Interviewer: What is the target, and where does the binder sit?

Designer: The target is a YCII-related domain-containing protein, possibly just one domain of it. A 63-residue, three-helix minibinder lies across a site made of helices, strands and loops. Nothing here comes from an experiment: structures and effects on binding are all computed.

Interviewer: The target sequence is: MTQYMLSVHSVEGEVRDPMTEEEMRQSHKQLAVLEQQMHSAGAWVFSGRLHEPDTATVVRVSAGEVLTTDGPFAESKEHLGGFYVIQADDLDAALAWASKVTAAIRTPIEVRAFAAFADRPQAFEQFGD

The starting binder is: PEFTEEDEEIYEEVLSLFETYKETGKQDYLWEGLSMLRDFEYENPDPEIVEEMVDEIFERAAQ

Here is the predicted structure of the unmutated complex.
């Protein structure tokens, strides 16, 4: 099995008509059912959400000193807002899960595989002691 | 069963997120509120409390 990140990105300045109350209730119900299905299938690993990018801080080394600056790392209108991490046999299985998520929240879902240590050669098992 | 003080804090935060979502159209607020509500449902052992929380949030958010 390979782990995949299913990511939700927000677009700075994007305005949409909000969901109605009934649509929000249905979205919640769909996600609750989907999450139960992920657990039952052994696909659930972790999910998370991030605060707005203007709350971020970048830490770097510059001229031998550690510096901090406010704001996100990249000057971009698109920022990671939240995600699921799942286990799936292959990309097609991960896309099936992502299709259910995007249907529930009506937002595009980016699917990316983790570089999983479980797929590495035997010698790599001693690499991260 | 009744809401604890912690349950009330979760309720207020989720409601505030959904109200902000409705005012701004920013999808991050929807996602955050839904995620918090799902975390509450997963961690809470009492399905009656869970159902009451969900009903109160969506009844109030519609206003």
């Amino acid at each position: 099995m390979t782990q995949y990140m299913l990511s939700v990105h927000s677009v700075e300045g994007e305005v949409r008509d909000p969901m109605t109350e009934e649509e929000m209730r249905q979205s919640h119900k769909q996600l609750a059912v989907l999450e139960q299905q992920m657990h039952s299938a052994g696909a659930w690993v972790f999910s998370g959400r991030l605060h707005e990018p203007d709350t971020a801080t970048v830490v770097r080394v510059s001229a031998g000193e550690v510096l901090t600056t406010d704001g996100p790392f990249a000057e971009s209108k698109e920022h990671l807002g939240g995600f699921y991490v799942i286990q799936a046999d292959d990309l097609d299985a991960a896309l099936a899960w992502a299709s259910k998520v995007t249907a529930a929240i009506r937002t595009p879902i980016e699917v990316r595989a983790f570089a999983a240590f479980a797929d590495r050669p035997q010698a790599f098992e001693q690499f991260g002691d | 069963p009744e809401f604890t003080e912690e349950d009330e804090e979760i309720y207020e935060e989720v409601l505030s997120l959904f109200e902000t979502y409705k005012e701004t159209g920013k999808q991050d607020y929807l996602w955050e509120g839904l995620s918090m509500l799902r975390d509450f449902e997963y961690e809470n052992p009492d399905p009656e409390i869970v159902e009451e929380m969900v009903d109160e949030i969506f009844e109030r958010a519609a206003q």

How do they meet?

Designer: Mostly through the binder's second helix. Its Trp31 rests against target Val8 and Ile105, its Leu34 against target His28 and Leu31, and its Arg38 and Asp39 pair with target Glu35 and Arg49, respectively. Each step mutates the binder and is compared with the baseline, the best design so far.

Interviewer: Does Asp28Arg, early in helix 2, reduce binding?

Designer: No, predicted binding increases, and this becomes the baseline. The aspartate hydrogen-bonds to target Ser10 but sits near the like-charged Glu52. Arginine forms a salt bridge with that glutamate and hydrogen-bonds to the target backbone at Leu50 and His51. Turning repulsion into attraction probably explains the gain.

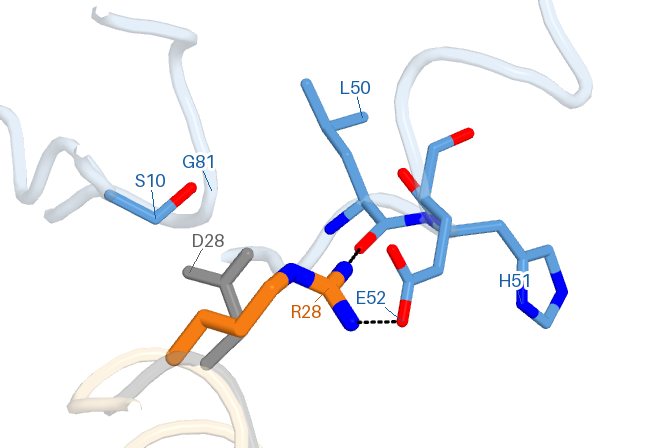
Asp28Arg, with the old side chain gray, the new one orange, and target residues including Ser10, Leu50, His51 and Glu52 blue. In every panel, a dashed line is a polar contact in that particular model; only those that persist from model to model count as bonds in the text.

Interviewer: Which way does affinity move with Lys26Arg in the first loop, plus Glu32Thr and Ser35Gly in helix 2?

Designer: Upward in the prediction, and all three are kept. Position 26 stays peripheral, threonine makes less contact with target Arg49 than glutamate does, and glycine hydrogen-bonds to that arginine through its backbone, replacing serine's bond. Binder Gly25 also gains a backbone bond to target Arg16. Smaller residues may let the helix settle closer, but no single mutation can take the credit.

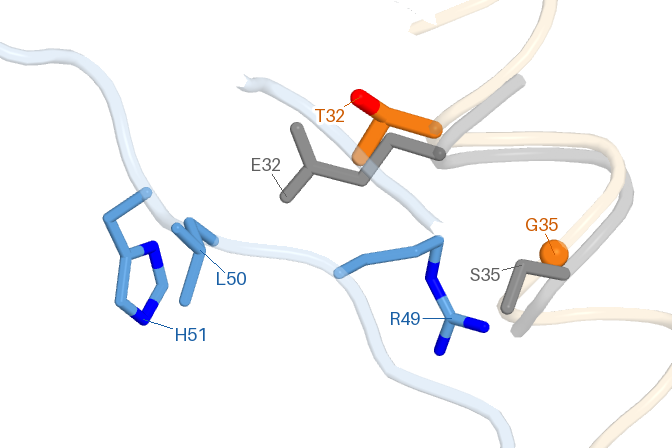
Ser35Gly and Glu32Thr beside target Arg49, Leu50 and His51.

Interviewer: I need a binder at least as good as the baseline. Does Arg26Thr clear that bar?

Designer: Yes, it is predicted to match it, though a tie leaves the baseline unchanged. Both residues only graze target Glu14, and losing arginine's faint contact with target Glu52 seems to cost nothing.

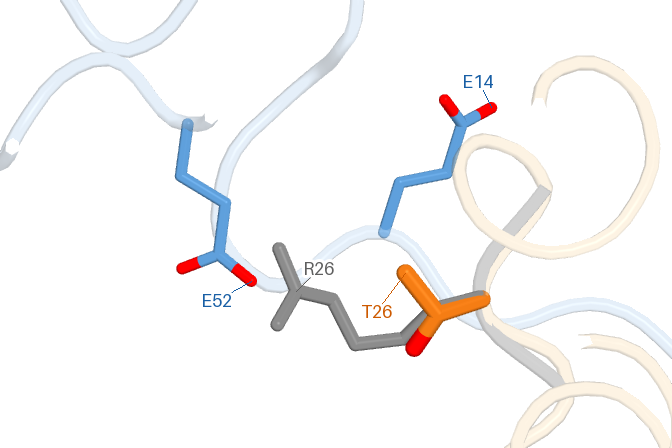
Arg26Thr with target Glu14 and Glu52.

Interviewer: Does Met36Arg, in helix 2, weaken binding?

Designer: No, modelled binding strengthens, and the mutation is carried forward. Either side chain merely brushes target Arg49, so the contacts don't explain the improvement.

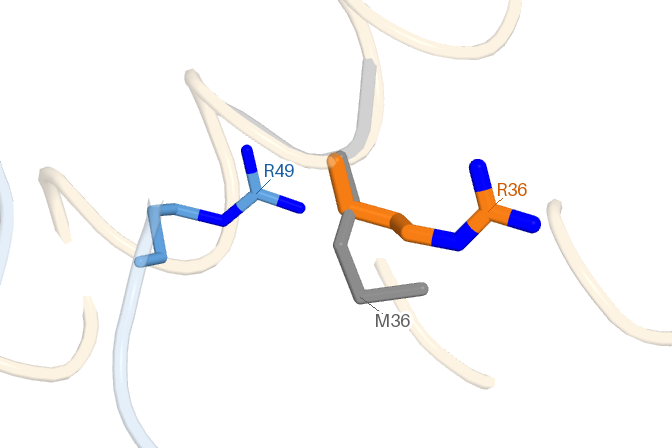
Met36Arg beside target Arg49.

Interviewer: In which direction does Tyr42Arg, late in helix 2, shift affinity?

Designer: Predicted affinity rises, and Arg42 joins the baseline. Tyrosine lies against target Glu35 and His39, hydrogen-bonding to both. Arginine instead makes a salt bridge with target Glu35, leans on Trp44 and hydrogen-bonds to Ser47. A long, positive side chain appears to suit this acidic and aromatic patch.

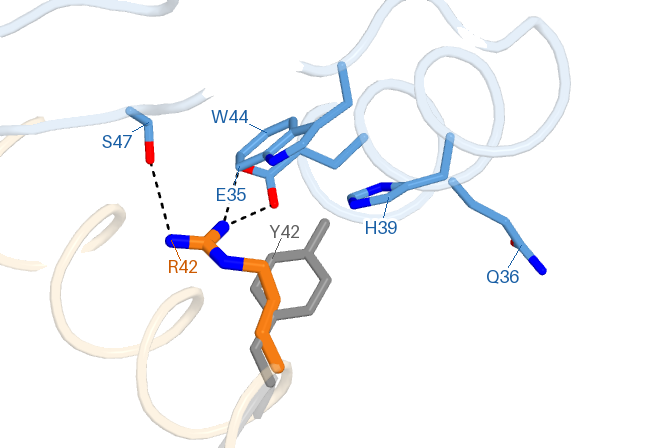
Tyr42Arg among target Glu35, His39, Trp44 and Ser47.

Interviewer: Does Asp39Pro, a turn earlier, at least equal the baseline?

Designer: No, it is predicted to fall short and is dropped. Aspartate's salt bridge to target Arg49 disappears, as does binder Gly35's bond to the same residue. Proline finds no lasting partner and may distort the helix. New hydrogen bonds elsewhere evidently don't compensate.

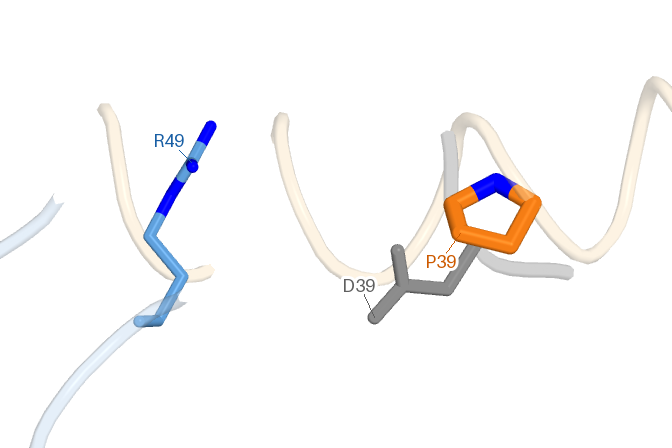
Asp39Pro beside target Arg49.

Interviewer: Does Leu34Lys, in the middle of helix 2, reduce binding?

Designer: Yes, predicted binding falls sharply, so leucine stays. It nestles against target His28 and Leu31, whereas the lysine variant cannot be placed reliably on the target. Burying a charge in a largely nonpolar contact is the likely problem.

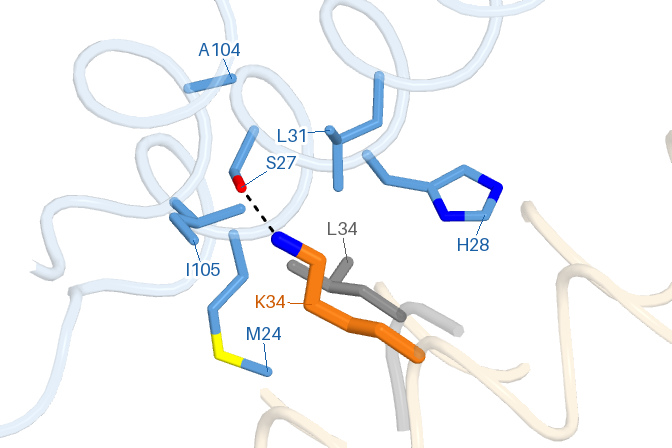
Leu34Lys with target Met24, Ser27, His28, Leu31 and Ile105.

Interviewer: Where does Gly35Glu, next door, send affinity?

Designer: Far downward in the prediction, so glycine stays. Glycine offers its backbone to target Arg49, while glutamate presses against target Arg49 and Tyr84 and hydrogen-bonds to the tyrosine. That sounds attractive, but the space may be too tight for a large, charged side chain.

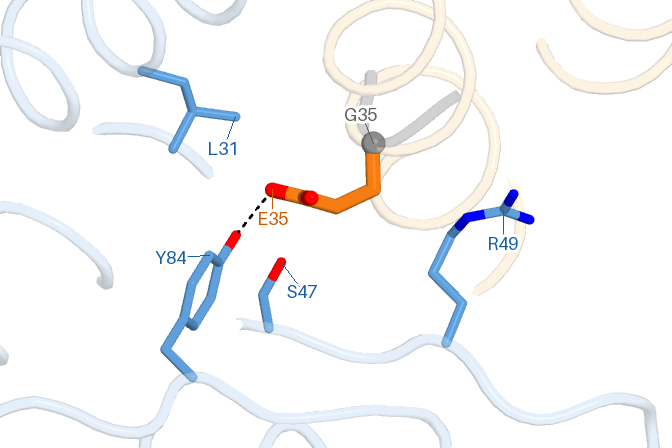
Gly35Glu among target Leu31, Ser47, Arg49 and Tyr84.

Interviewer: Does Gln27Trp, at the start of helix 2, meet the baseline's standard?

Designer: No, it is computed to miss by a wide margin and is discarded. Glutamine hydrogen-bonds to target Thr107 and the backbone of Ile105 and Arg106. Tryptophan keeps the contact with target Arg16 and lies against Met19 and Ile105, but makes none of those bonds. Bulk apparently cannot replace that polar network.

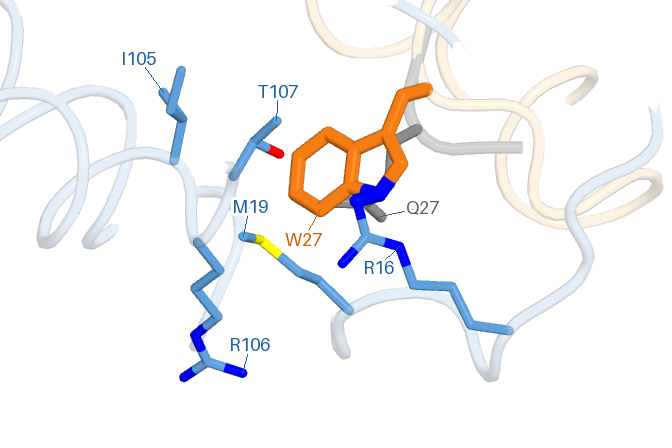
Gln27Trp with target Arg16, Met19, Ile105, Arg106 and Thr107.

Interviewer: Does Ala61Leu, near the end of helix 3, cost any binding?

Designer: No, predicted binding improves, and leucine is adopted. Alanine has no consistent contact, while leucine reaches target Glu21, plausibly covering the nonpolar part of its side chain. Elsewhere, binder Arg28 and Trp31 come against target Ser10 and binder Leu34 against target Ser27, although binder Glu41 loses its bond to target His28.

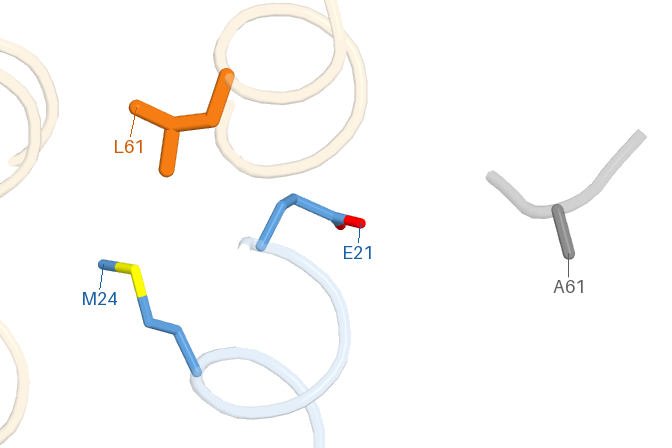
Ala61Leu near target Glu21 and Met24, with the old binder laid onto the new pose.

Interviewer: What happens to affinity with Arg28Asn, Arg36Lys and Glu41Asp together, all in helix 2?

Designer: It is expected to drop, and none is kept. Asparagine hydrogen-bonds to target Glu52 but gives up the salt bridge and the bond to target Leu50. Lysine puts its charge near target Arg49, and position 41 remains marginal. Binder Gln27 also loses its bonds to the target backbone. Any of these could contribute.

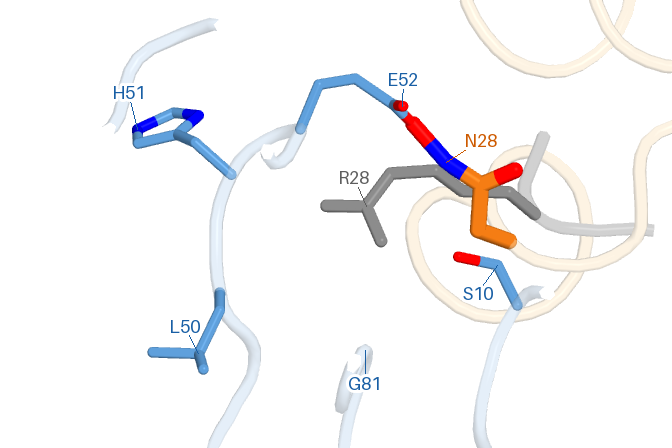
Arg28Asn with target Ser10, Leu50, His51 and Glu52.

Interviewer: Is Glu43Asn, late in helix 2, at least as good as the baseline?

Designer: Yes, the two are predicted to be about level, and Glu43 remains. Neither side chain engages the target steadily, which probably explains the indifference.

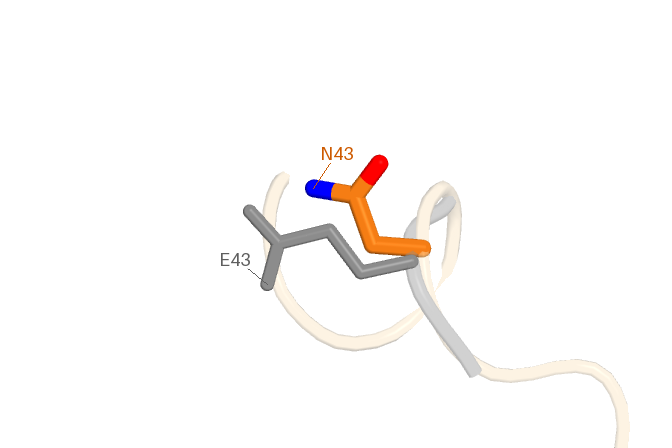
Glu43Asn, with no target residue close enough to be drawn.

Interviewer: Does Arg38Pro, within helix 2, reduce binding?

Designer: Yes, the predicted loss is large, and arginine stays. It stretches along target Leu31, Ala32 and Glu35, forming a salt bridge with the last. Proline only touches the glutamate, and binder Arg42 loses its hold on target Trp44 and Ser47. Lost packing and a disturbed helix are both plausible causes, since proline lacks the backbone hydrogen that helices use for bonding.

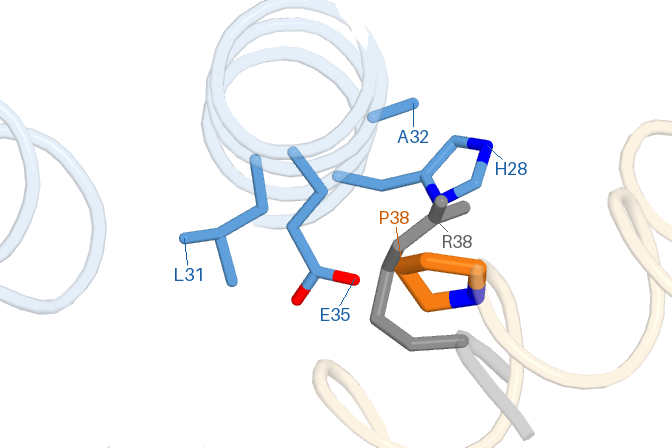
Arg38Pro with target His28, Leu31, Ala32 and Glu35.

Interviewer: Which way does affinity go with Thr24Ala in helix 1, plus Arg28Ile and Leu37Met in helix 2?

Designer: Downward, as modelled, so the baseline stands. Position 24 still skims target Val15, and position 37 still meets target His28. Isoleucine touches target Glu52 without arginine's salt bridge or bond to the target backbone, and binder Gln27 again loses backbone partners. Position 28 is the natural suspect, though this step doesn't isolate it.

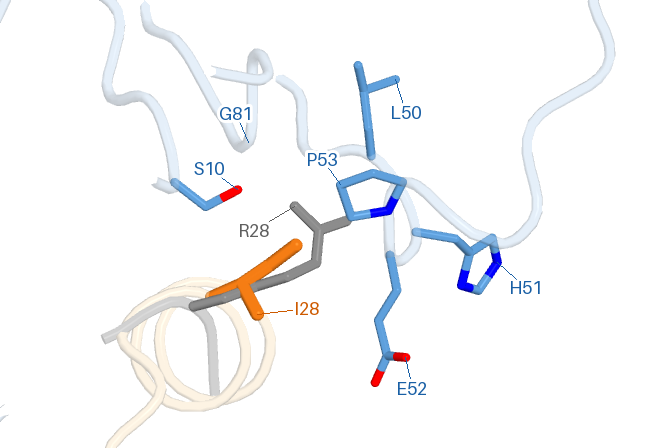
Arg28Ile with target Ser10, Leu50, His51, Glu52 and Pro53.

Interviewer: Does Lys22Arg, in helix 1, keep up with the baseline?

Designer: Yes, it ties in the prediction, so lysine is retained. Both long, positive side chains hydrogen-bond to the backbone of target Met19 and rest on target Met24.

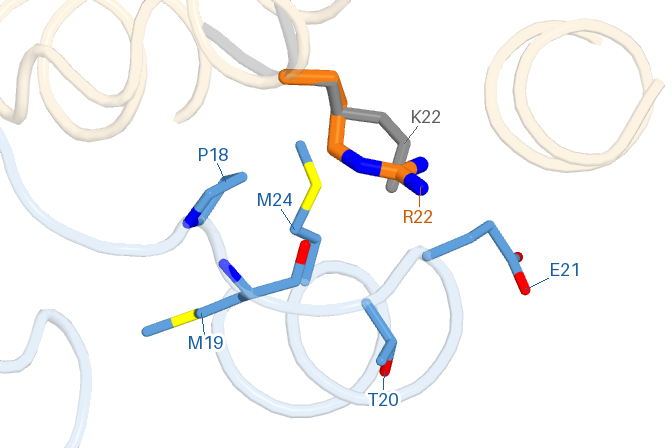
Lys22Arg near target Pro18, Met19, Glu21 and Met24.

Interviewer: Does Arg38Met weaken binding?

Designer: No, predicted binding holds, though arginine stays in the baseline. Methionine loses the salt bridge but still covers target Leu31, Ala32 and Glu35, while binder Glu41 regains its bond to target His28. Set beside the proline result, this suggests that a long, helix-friendly side chain matters more here than charge.

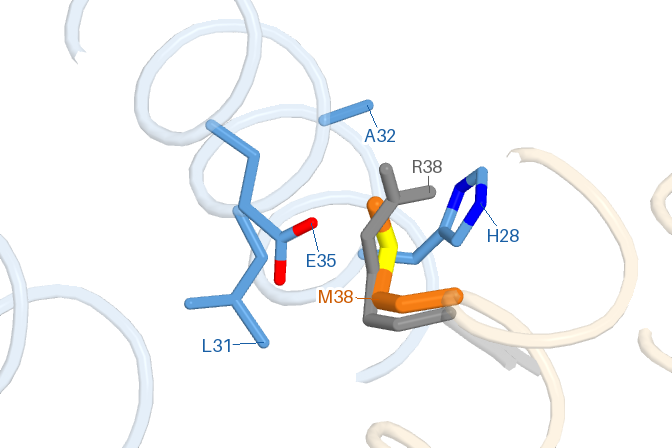
Arg38Met with target His28, Leu31, Ala32 and Glu35.

Interviewer: How does Leu30Phe, in helix 2, shift affinity?

Designer: In neither direction, by the prediction, and leucine is kept. Both residues sit against target Met19 and Met24. The ring also reaches target Ser27, but binder Leu34 loses that contact and binder Arg38 leaves target Leu31, so gains and losses may cancel.

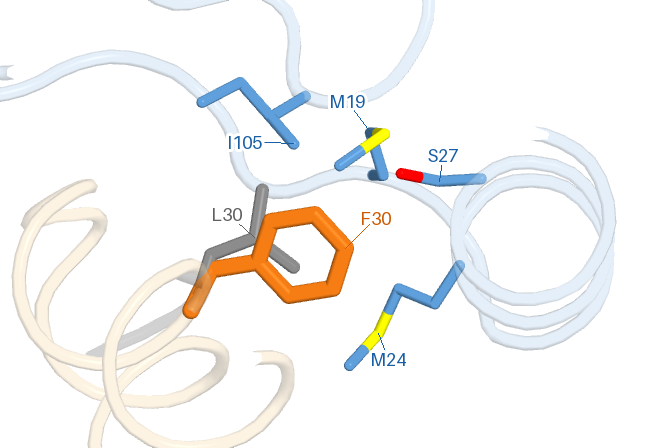
Leu30Phe among target Met19, Met24, Ser27 and Ile105.

Interviewer: Does a variant with Gly25Tyr in the loop, Leu34His in helix 2 and Phe58Tyr in helix 3 clear the bar?

Designer: No, it is predicted to fall far short and is rejected. In the baseline, the glycine bonds backbone to backbone with target Arg16, the leucine contacts target Ser27, His28 and Leu31, and the phenylalanine covers target Met24 and Arg25. The variant has no trustworthy bound arrangement. A strained loop or more polar packing surfaces could be responsible.

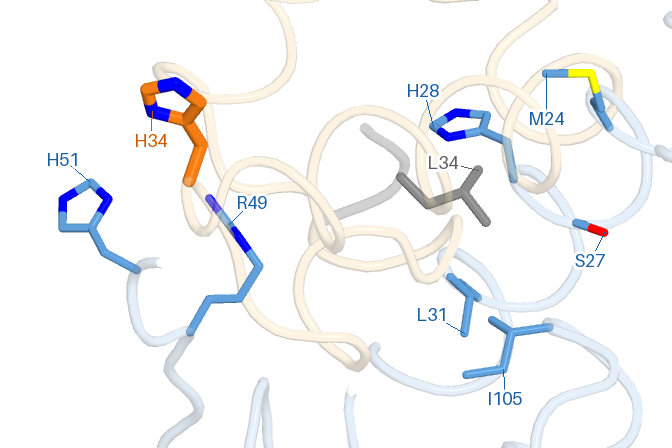
Leu34His near target Ser27, His28 and Leu31, with the variant laid onto the earlier design's pose.

Interviewer: Do Gly25Phe, Gly35Ala and Arg36Asp together reduce binding?

Designer: Yes, severely in the prediction, and none is carried forward. The baseline's glycines bond through their backbones to target Arg16 and Arg49, while its Arg36 hardly reaches the target. No dependable complex emerges for the variant. Side chains may obstruct those close approaches, but their effect can't be separated from the charge reversal.

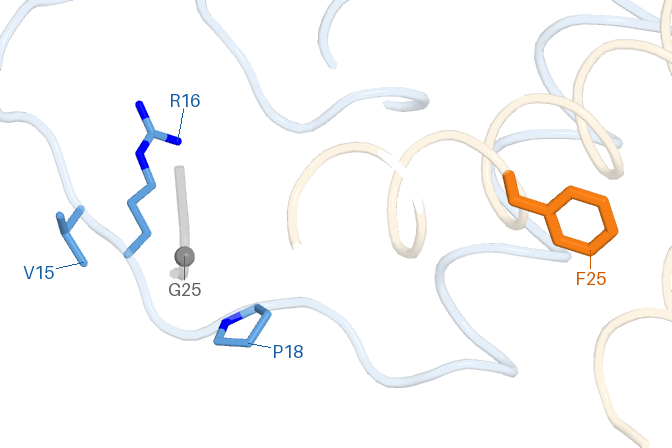
Gly25Phe near target Val15, Arg16 and Pro18, with the variant laid onto the earlier design's pose.

Interviewer: Which design comes out best overall?

Designer: The one carrying Lys26Arg, Asp28Arg, Glu32Thr, Ser35Gly, Met36Arg, Tyr42Arg and Ala61Leu. It is predicted to bind far better than the start, with a confidently modelled interface. Its sequence is: PEFTEEDEEIYEEVLSLFETYKETGRQRYLWTGLGRLRDFERENPDPEIVEEMVDEIFERLAQ

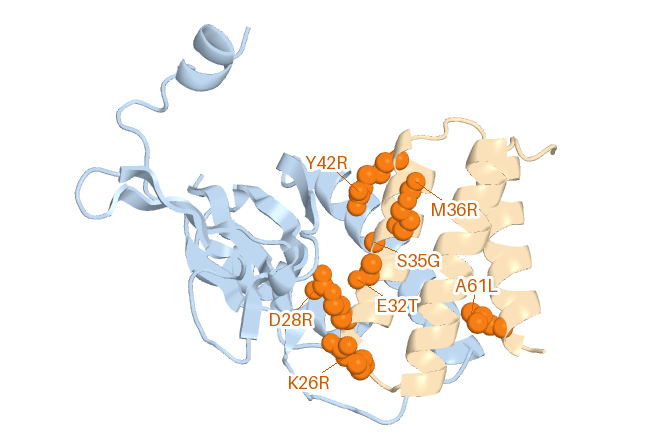
The whole final complex, with the target pale blue, the binder pale orange, and side chains that differ from the start as orange spheres.

Interviewer: What does this target want from a binder?

Designer: The predictions favor a second helix with a nonpolar centre. Binder Leu34 sits against target His28 and Leu31, beside binder Trp31, which is never varied, and leucine or phenylalanine at 30. Around that centre they favor matched polar partners: binder Gln27 for the target's Ile105 to Thr107 stretch, Arg28 for target Glu52, Asp39 for target Arg49, and Arg42 for target Glu35.

Binder position 38 accepts a long arginine or methionine, leucine at 61 extends the interface, and arginine at 36 helps for unclear reasons. Glycine looks worth keeping at 35 and, less certainly, at 25. The predictions disfavor proline at 38 or 39, a buried charge at 34, glutamate at 35, an acid facing target Glu52, and aromatic bulk in place of binder Gln27's hydrogen bonds.